# Side-chain chemistry of a minibinder against a 4-vinyl reductase domain protein

A site that mixes exposed nonpolar side chains with hydroxyl and charged groups poses a double problem: a binder must shield the former from water while leaving the latter with partners. The 4-vinyl reductase 4VR domain-containing protein from the Patescibacteria group presented such a site to a helical minibinder of 84 residues.

Target sequence: MLEDQEIQKILEIKGLVRGVVFQTDREYVLEEKGEAGLKKLEEEIKKTGQAIKYRKDFKTTDWYPLGWRILSLLVIQETFDWGEQEIFKMGEAAPKHSFIVKTILRYFISLEKTFAETAKYWEKHYSIGKLEAPEIDIKKHHLVLRLSDFKSHPILCIYYRGYFKSLTSLIIRASQINIQETKCVNKGDQYHEFVIDWE

Starting binder sequence: IKQELLNFFKQIRKYLREGDEKKAVKVVQDFAKKFGIKLPAKNMNKKDVKEFFNMELAPLGYLSEDIDELIATLEELIKEGEAN

Predicted starting complex, target first:
């Protein structure tokens, strides 16, 4: 139930995001809800005053308003009656769709190397925010990620909890992986902090 | 599979640098057929090769413009594995 005032606040959020994230979202919606679902989503977004056409409007390397990504995710949530758990699963699915990514993470790369270079991932996709891994402790089965300078919307916190858990699961063989957002800018903290532990 | 993935990216880089659209497309098509990967279009062009790269590697923060960096990274990782 997005009201005009809420939509306006979302559209005023600063920052840009690469079109590839919208195409990833489109593919997930197609997979979960088919063409009919994607068409319904496009109709519901149009009601917000934003005529986003997932099949037409996004080129993978172009920059788009971050507010469009946030609005898109919120309308997805409303259109399909998806709660936090469904958005978390959406984030989990994103890194698992690529055979090439799974192959690289499984056979080429260590946990330390992957997360020591996490700033590169963020800067390639977002014009704001800095992602770091201040703690990587393999022996203690413990990983801390920090996202600073990123004021956006809680829905992205949910999405990225799923994303980071899934990425970790592709590198580590663990019976259980837990992720918790221990600090959140949207709750008044200085930065976002994600703590990952596994068994 | 390590060397095969590295060779795939080296061939893509080679044919894109040479402007050989047909060979770049064929390399992607052969790789995708071998591993059951969905292609972005039935009749691919040079843009579709770059689109394939972008969509497949976005989770690791690589775009088609980063192919030199990706290849160098994979070469380093293979060497490290052989030294151990």
């Amino acid at each position: 139930m997005l009201e005009d005032q809420e939509i306006q606040k979302i559209l005023e959020i600063k920052g840009l995001v690469r079109g590839v994230v919208f195409q990833t979202d489109r593919e997930y919606v197609l997979e979960e809800k088919g063409e009919a679902g994607l068409k319904k989503l496009e109709e519901e977004i149009k009601k917000t005053g934003q005529a986003i056409k997932y099949r037409k409007d996004f080129k993978t390397t172009d920059w788009y308003p971050l507010g469009w990504r946030i609005l898109s995710l919120l309308v997805i949530q409303e259109t399909f009656d998806w709660g936090e758990q469904e958005i978390f699963k959406m984030g989990e699915a994103a890194p698992k769709h690529s055979f090439i990514v799974k192959t690289i993470l499984r056979y080429f790369i260590s946990l330390e190397k992957t997360f020591a270079e996490t700033a590169k991932y963020w800067e390639k996709h977002y014009s704001i925010g800095k992602l770091e891994a201040p703690e990587i402790d393999i022996k203690k089965h413990h990983l801390v990620l920090r996202l600073s300078d990123f004021k956006s919307h809680p829905i992205l916190c949910i999405y990225y909890r799923g994303y980071f858990k899934s990425l970790t699961s592709l590198i580590i063989r663990a019976s259980q992986i837990n992720i918790q957002e221990t600090k959140c800018v949207n709750k008044g903290d200085q930065y976002h902090e994600f703590v990952i532990d596994w068994e | 599979i390590k060397q095969e993935l590295l060779n795939f990216f080296k061939q893509i880089r080679k044919y894109l640098r040479e402007g050989d659209e047909k060979k770049a497309v064929k390399v992607v098509q052969d790789f995708a057929k071998k591993f059951g990967i969905k292609l972005p279009a039935k009749n691919m062009n040079k843009k579709d090769v770059k689109e394939f790269f972008n969509m497949e590697l976005a989770p690791l923060g690589y775009l088609s413009e980063d192919i030199d960096e990706l290849i160098a990274t994979l070469e380093e990782l293979i060497k490290e594995g052989e030294a151990n």

All structures and effects on binding described here were computed, and none was measured. In the starting model, the binder's four helices met a largely hydrophobic target helix running from Phe99 to Phe108, with polar contacts around it. Each candidate introduced substitutions into the parent sequence, meaning the best binder up to that point, and replaced it only if predicted to bind better.

## The hydrophobic helix and its polar borders

Following p.Leu5Glu, p.Asn54Asp and p.Glu56Pro, the target was predicted to be bound far worse than by the parent sequence. Binder Leu5 had rested against target Ile100, Thr103, Ile104 and Phe108, while binder Asn54 and Glu56 had hydrogen-bonded to target Thr60 and Ser98, respectively. The candidate could not be placed reliably. A buried carboxylate or a proline within helix 3 could each have been responsible.

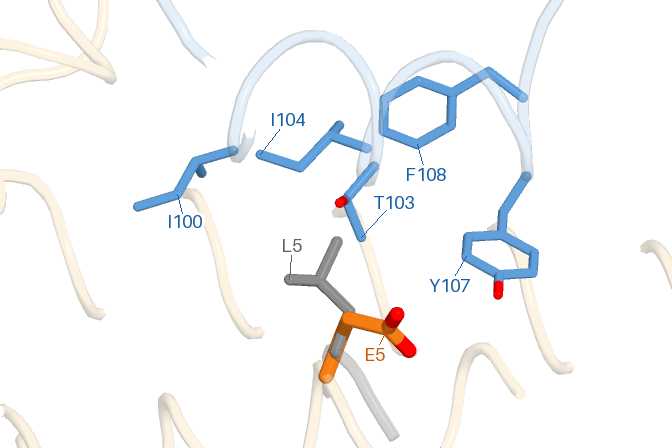
The p.Leu5Glu site with target Ile100, Thr103, Ile104 and Phe108, showing the old side chain in gray, the new in orange and target residues in blue. Only one of the repeated predictions is pictured each time, with dashes for its possible hydrogen bonds; a bond that most other predictions lack is treated as absent in the text.

Modelled binding strength for p.Glu56Thr alone seemed far lower than for the parent. Binder Glu56 had hydrogen-bonded to target Ser98 and lain against target Ile100, whereas the variant had no dependable binding mode. Threonine, shorter and less suited to helices, may have been unable to maintain that geometry.

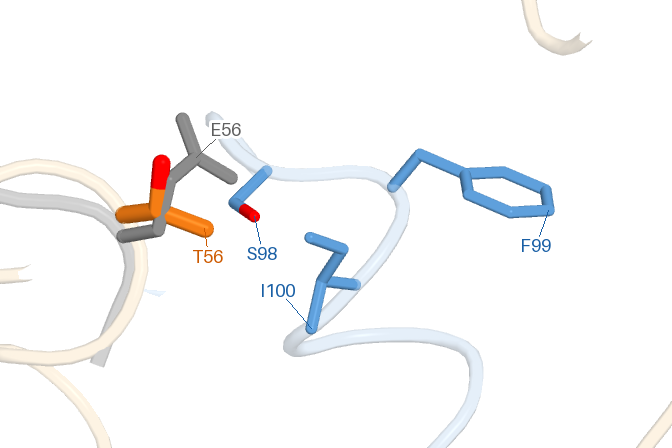
The p.Glu56Thr site with target Ser98, Phe99 and Ile100.

When p.Glu51His and p.Glu56Thr were introduced together, the computed verdict was severe impairment. Binder Glu51 had hydrogen-bonded to target Thr60, and again no trustworthy complex emerged. Because the threonine was already damaging alone, the histidine could be said only to have failed to rescue it.

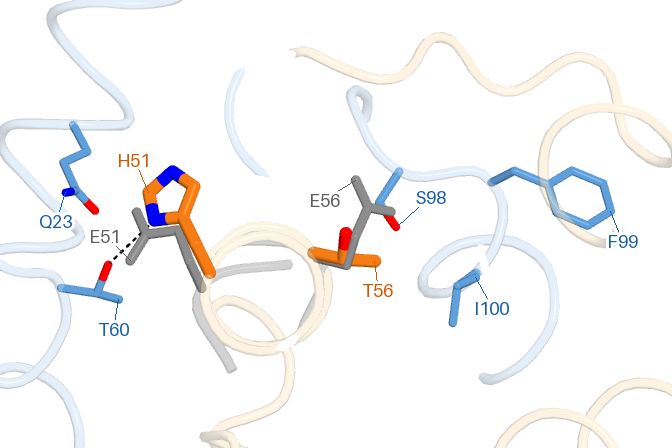
The p.Glu51His and p.Glu56Thr sites with target Gln23, Thr60, Ser98 and Ile100.

The p.Glu69Gln variant was expected to bind about as strongly as the parent, which was retained. The salt bridge from binder helix 4 to target Lys120 gave way to a glancing contact. That ion pair probably contributed little, as is common where water competes for both charges.

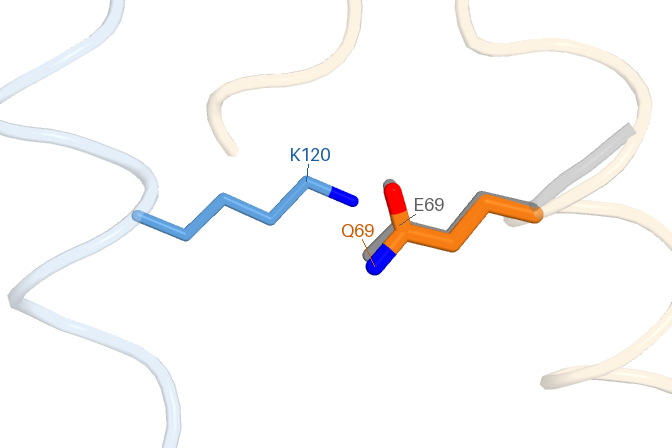
The p.Glu69Gln site with target Lys120.

The candidate combining p.Leu60Phe, p.Tyr62Phe and p.Glu65Leu was flagged for a steep fall in predicted affinity. Binder Leu60 had fitted against target Val101, Ile104 and Leu105, binder Glu65 had paired with target Lys124, and binder Tyr62 had lacked a regular partner. With the candidate's placement uncertain, crowding by a ring at position 60 and loss of the charge remained possible but unseparated causes.

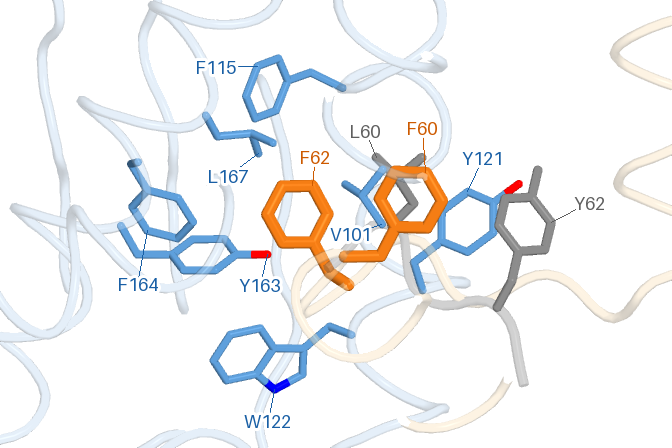
The p.Leu60Phe and p.Tyr62Phe sites with target Val101, Tyr121, Tyr163 and Leu167.

For p.Ile1Met, p.Leu5Glu and p.Glu51Leu, the predicted outcome was a large loss of affinity. No credible arrangement was found. Binder Ile1 had touched target Thr103, and leucine at binder position 51 could offer no side-chain hydrogen bond to target Thr60. Charge in place of binder Leu5 was again a suspect, though not isolated.

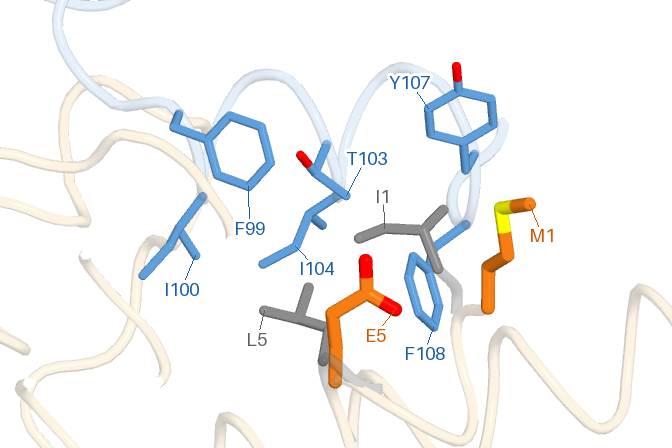
The p.Leu5Glu and p.Ile1Met sites, overlaid on the parent's pose, with target Ile100, Thr103, Ile104 and Phe108.

## The rim and neighbouring binder surface

Following p.Phe35His, p.Pro40Ser and p.Leu77Gln, the target was predicted to be bound better, and all three entered the parent sequence. Binder His35 preserved the contact with target Phe99, which binder Phe31 now also reached. Binder Gln77 stayed against target Phe108 but exchanged target Ile109 for Lys113, while binder Leu5 lost target Phe108. Position 40 had no lasting target contact in either form. Polar groups may have suited these edge positions, but no single substitution could be credited.

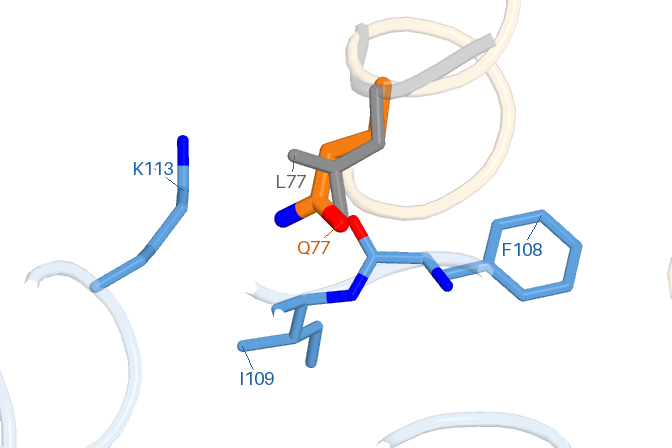
The p.Leu77Gln site with target Phe108, Ile109 and Lys113.

Computed binding strength for p.Ser64Met seemed higher than for the parent, and the methionine was carried forward. Neither side chain at this loop position consistently met the target, so the contacts did not explain the gain.

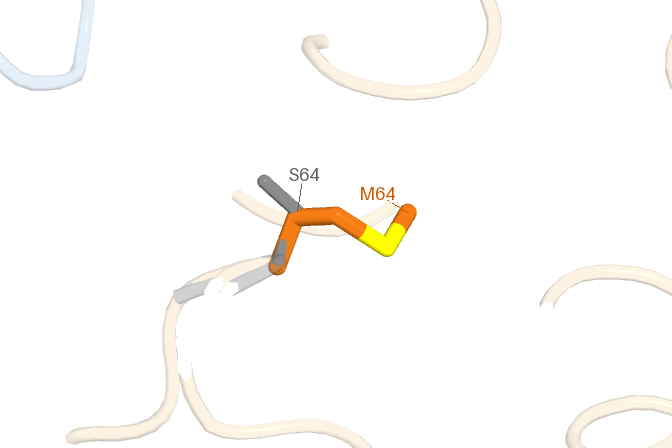
The p.Ser64Met site, with no target residue close enough to draw.

With p.Asn7Glu introduced, the predicted verdict was severe impairment. Neither residue engaged the target directly, yet the binder shifted. Its Leu5 lost target Ile100 and its Glu51 lost target Thr60, while new contacts included a salt bridge from binder Lys38 to target Glu27. The added charge on helix 1 presumably acted indirectly.

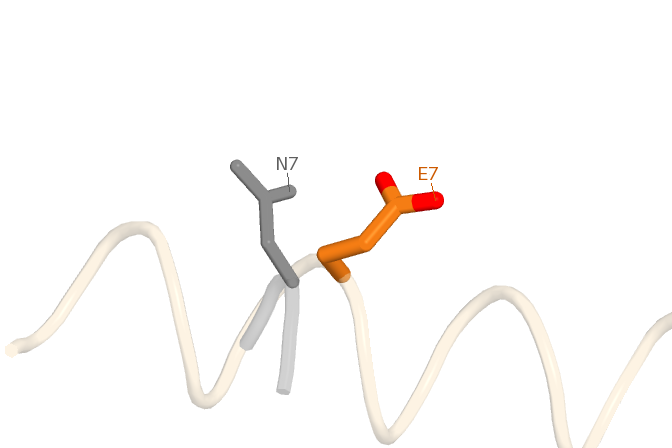
The p.Asn7Glu site, with no target residue within drawing distance.

The p.Asn43Asp variant was expected to bind less strongly than the parent. It added negative charge to a binder loop at a position with no persistent target partner before or after, leaving the decline unexplained.

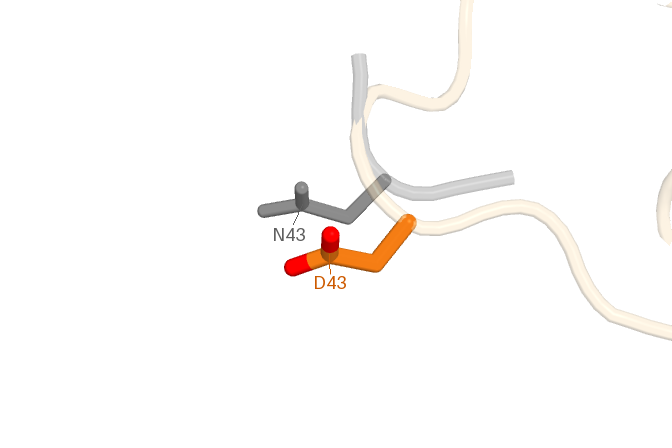
The p.Asn43Asp site, with no target residue near enough to show.

## Binder helix 1 and the target's aromatic residues

The pairing of p.Ile1Glu and p.Ala72Glu registered a sharp drop in modelled affinity. In the parent, binder Ile1 lay against target Tyr107, while binder Ala72 had no stable target contact. The candidate could not be positioned with confidence. A carboxylate plausibly suited the aromatic ring less than isoleucine had, although either substitution might have contributed.

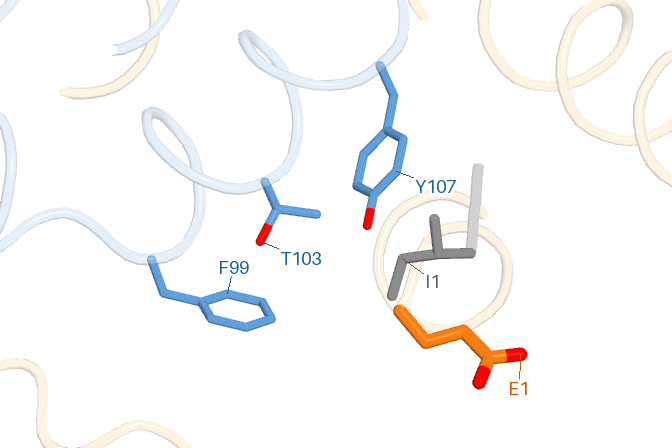
The p.Ile1Glu site with target Phe99, Thr103 and Tyr107.

For p.Leu6Ile with p.Gln77Leu, the predicted outcome was a gain of affinity, and both were kept. Binder Ile6 reached target Phe108, where leucine had made no regular contact, and the restored binder Leu77 met target Ile104 instead of Phe108. Binder Leu5 and Phe9 also gained target Phe108, and binder Ile1 gained target Phe99. Meanwhile, binder Ile37 left target Phe99, and binder Glu56 kept only its side-chain hydrogen bond to target Ser98. Fuller burial of target Phe108 may have outweighed these losses, though the two substitutions were not tested separately.

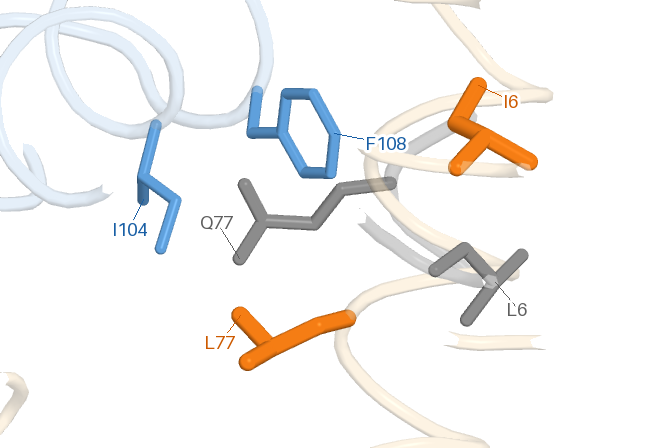
The p.Leu6Ile and p.Gln77Leu sites, with the old binder overlaid on the new pose, beside target Ile104 and Phe108.

Following p.Ile1Glu, p.Leu39Ile and p.Lys42Pro, the target was predicted to be bound far worse than by the new parent. Binder Ile1 had spanned target Phe99 and Tyr107, but glutamate only grazed the latter, and the binder sat in a different orientation. Binder positions 39 and 42 made no sustained target contact, although altered loop geometry could have added to the loss.

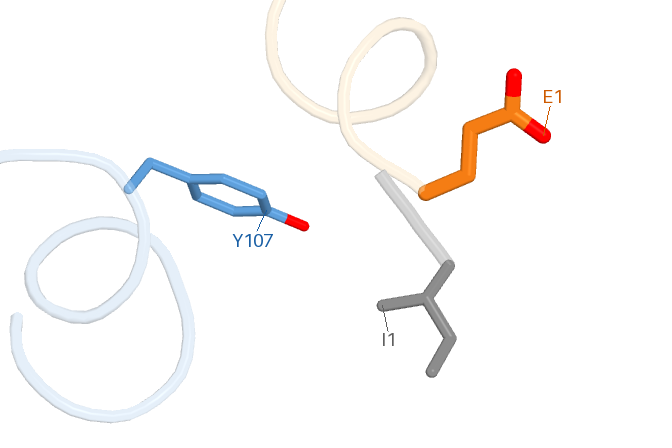
The p.Ile1Glu site, with the old binder overlaid on the new pose, beside target Tyr107.

Predicted binding strength with p.Lys2Leu, p.Phe9Trp and p.Gly81Ile seemed far below that of the parent. Binder position 2 kept target Phe108 but lost Tyr107, position 9 moved from target Ile104 and Phe108 to Ile100, and position 81 lost a marginal contact with target Phe108. The binder shifted, bringing its Ile37, Leu39 and Phe52 onto target Phe99 while its Leu5 lost target Ile100 and Phe108. The bulkier indole was one possible cause.

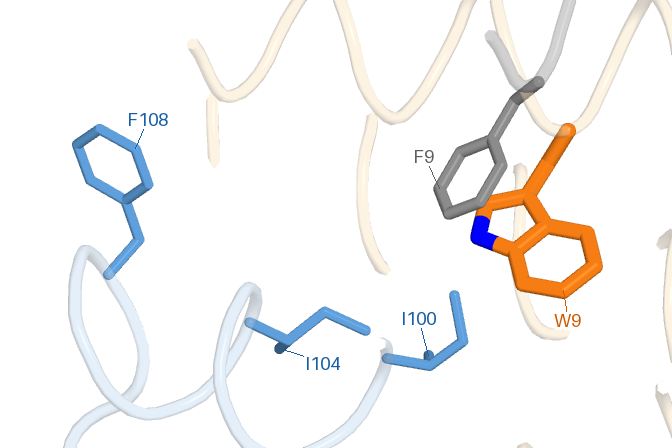
The p.Phe9Trp site with target Ile100, Ile104 and Phe108.

## The loop after helix 3 and the hydrophobic centre

When p.Glu65Asp was introduced, the computed verdict was essentially no change, and the parent stood. Binder Glu65 by then paired with target Arg18. Aspartate preserved this salt bridge but lost target Thr61, and binder Leu63 lost target Thr60. The shorter acid apparently sufficed.

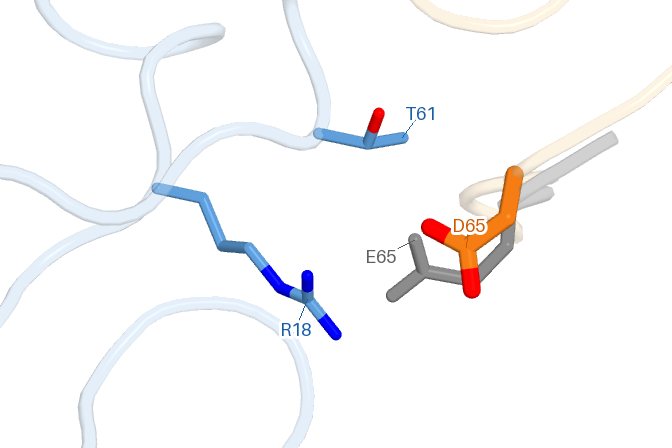
The p.Glu65Asp site with target Arg18 and Thr61.

The p.Tyr62Leu variant was expected to bind less strongly than the parent. Binder Tyr62 had only brushed target Lys120, and leucine found no regular partner. Elsewhere, binder Lys38 lost its salt bridge to target Glu31 and binder Met55 lost target Thr24, while contacts around target Ser98 and Ile100 rearranged. The tyrosine may therefore have helped to shape the binder's loop.

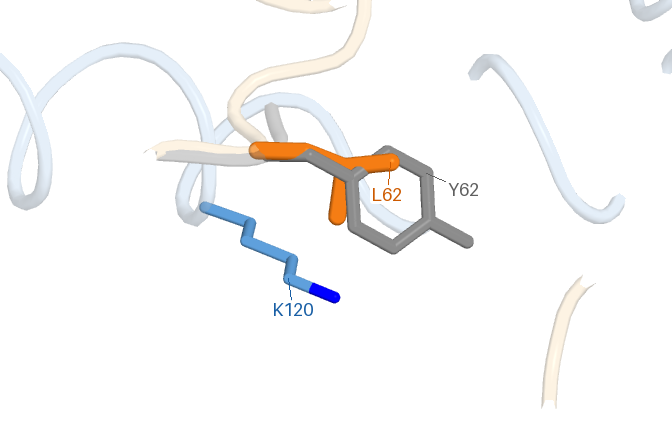
The p.Tyr62Leu site with target Lys120.

The p.Leu5Ile candidate was flagged for a large fall in predicted affinity. Of the leucine's target partners, Ile100, Thr103, Ile104 and Phe108, isoleucine retained only Thr103, and binder Phe9 also lost target Phe108. Since the two side chains are similarly hydrophobic isomers, branching nearer the backbone probably spoiled the fit.

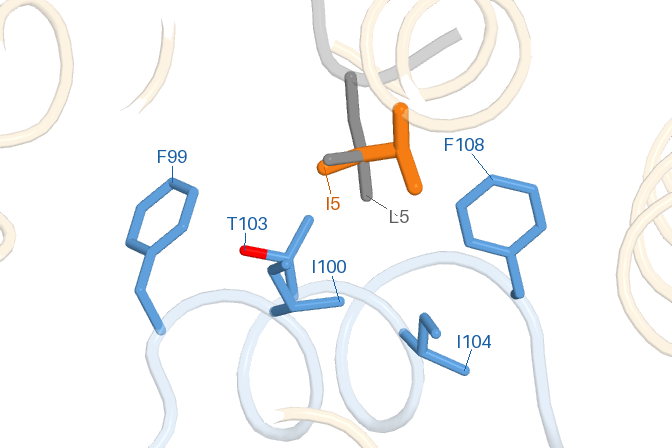
The p.Leu5Ile site with target Ile100, Thr103, Ile104 and Phe108.

## The assembled interface

The best design came from the p.Leu6Ile and p.Gln77Leu candidate and differed from the start by p.Leu6Ile, p.Phe35His, p.Pro40Ser and p.Ser64Met. Its interface was modelled with confidence, and its predicted binding was far better than that of the starting binder.

Final binder sequence: IKQELINFFKQIRKYLREGDEKKAVKVVQDFAKKHGIKLSAKNMNKKDVKEFFNMELAPLGYLMEDIDELIATLEELIKEGEAN

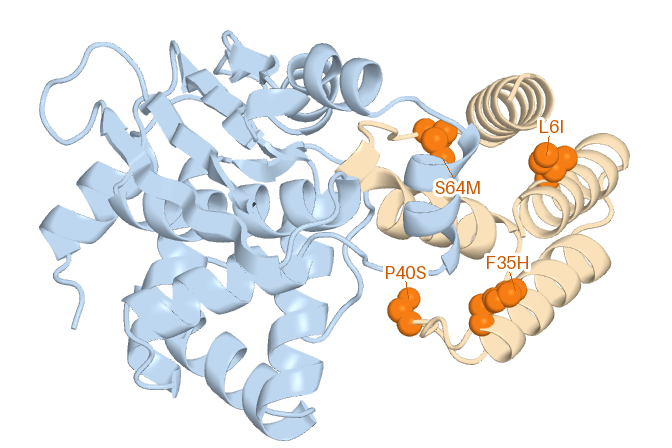
The final complex, with the target in pale blue, the binder in pale orange and side chains differing from the start as orange spheres.

The predictions favored closely fitted nonpolar cover for the target helix from Phe99 to Phe108. Binder Leu5 was central, accompanied by aliphatic side chains at positions 1, 6, 37, 60 and 77 and phenylalanines at 9, 31 and 52. Around this patch, the favored binder used Glu56 to hydrogen-bond to target Ser98, Glu51 and Asn54 to engage target Thr60, and an acid at position 65 to pair with target Arg18. The charge at binder position 69 appeared dispensable, while binder Met64 was preferred without an evident contact.

On the binder, the predictions disfavored isoleucine at 5, threonine at 56, leucine at 62 and acids at 7 and 43. Glutamate at 1 or 5 and bulkier aromatic side chains at 9 or 60 also appeared best avoided, although these were tested only alongside other substitutions.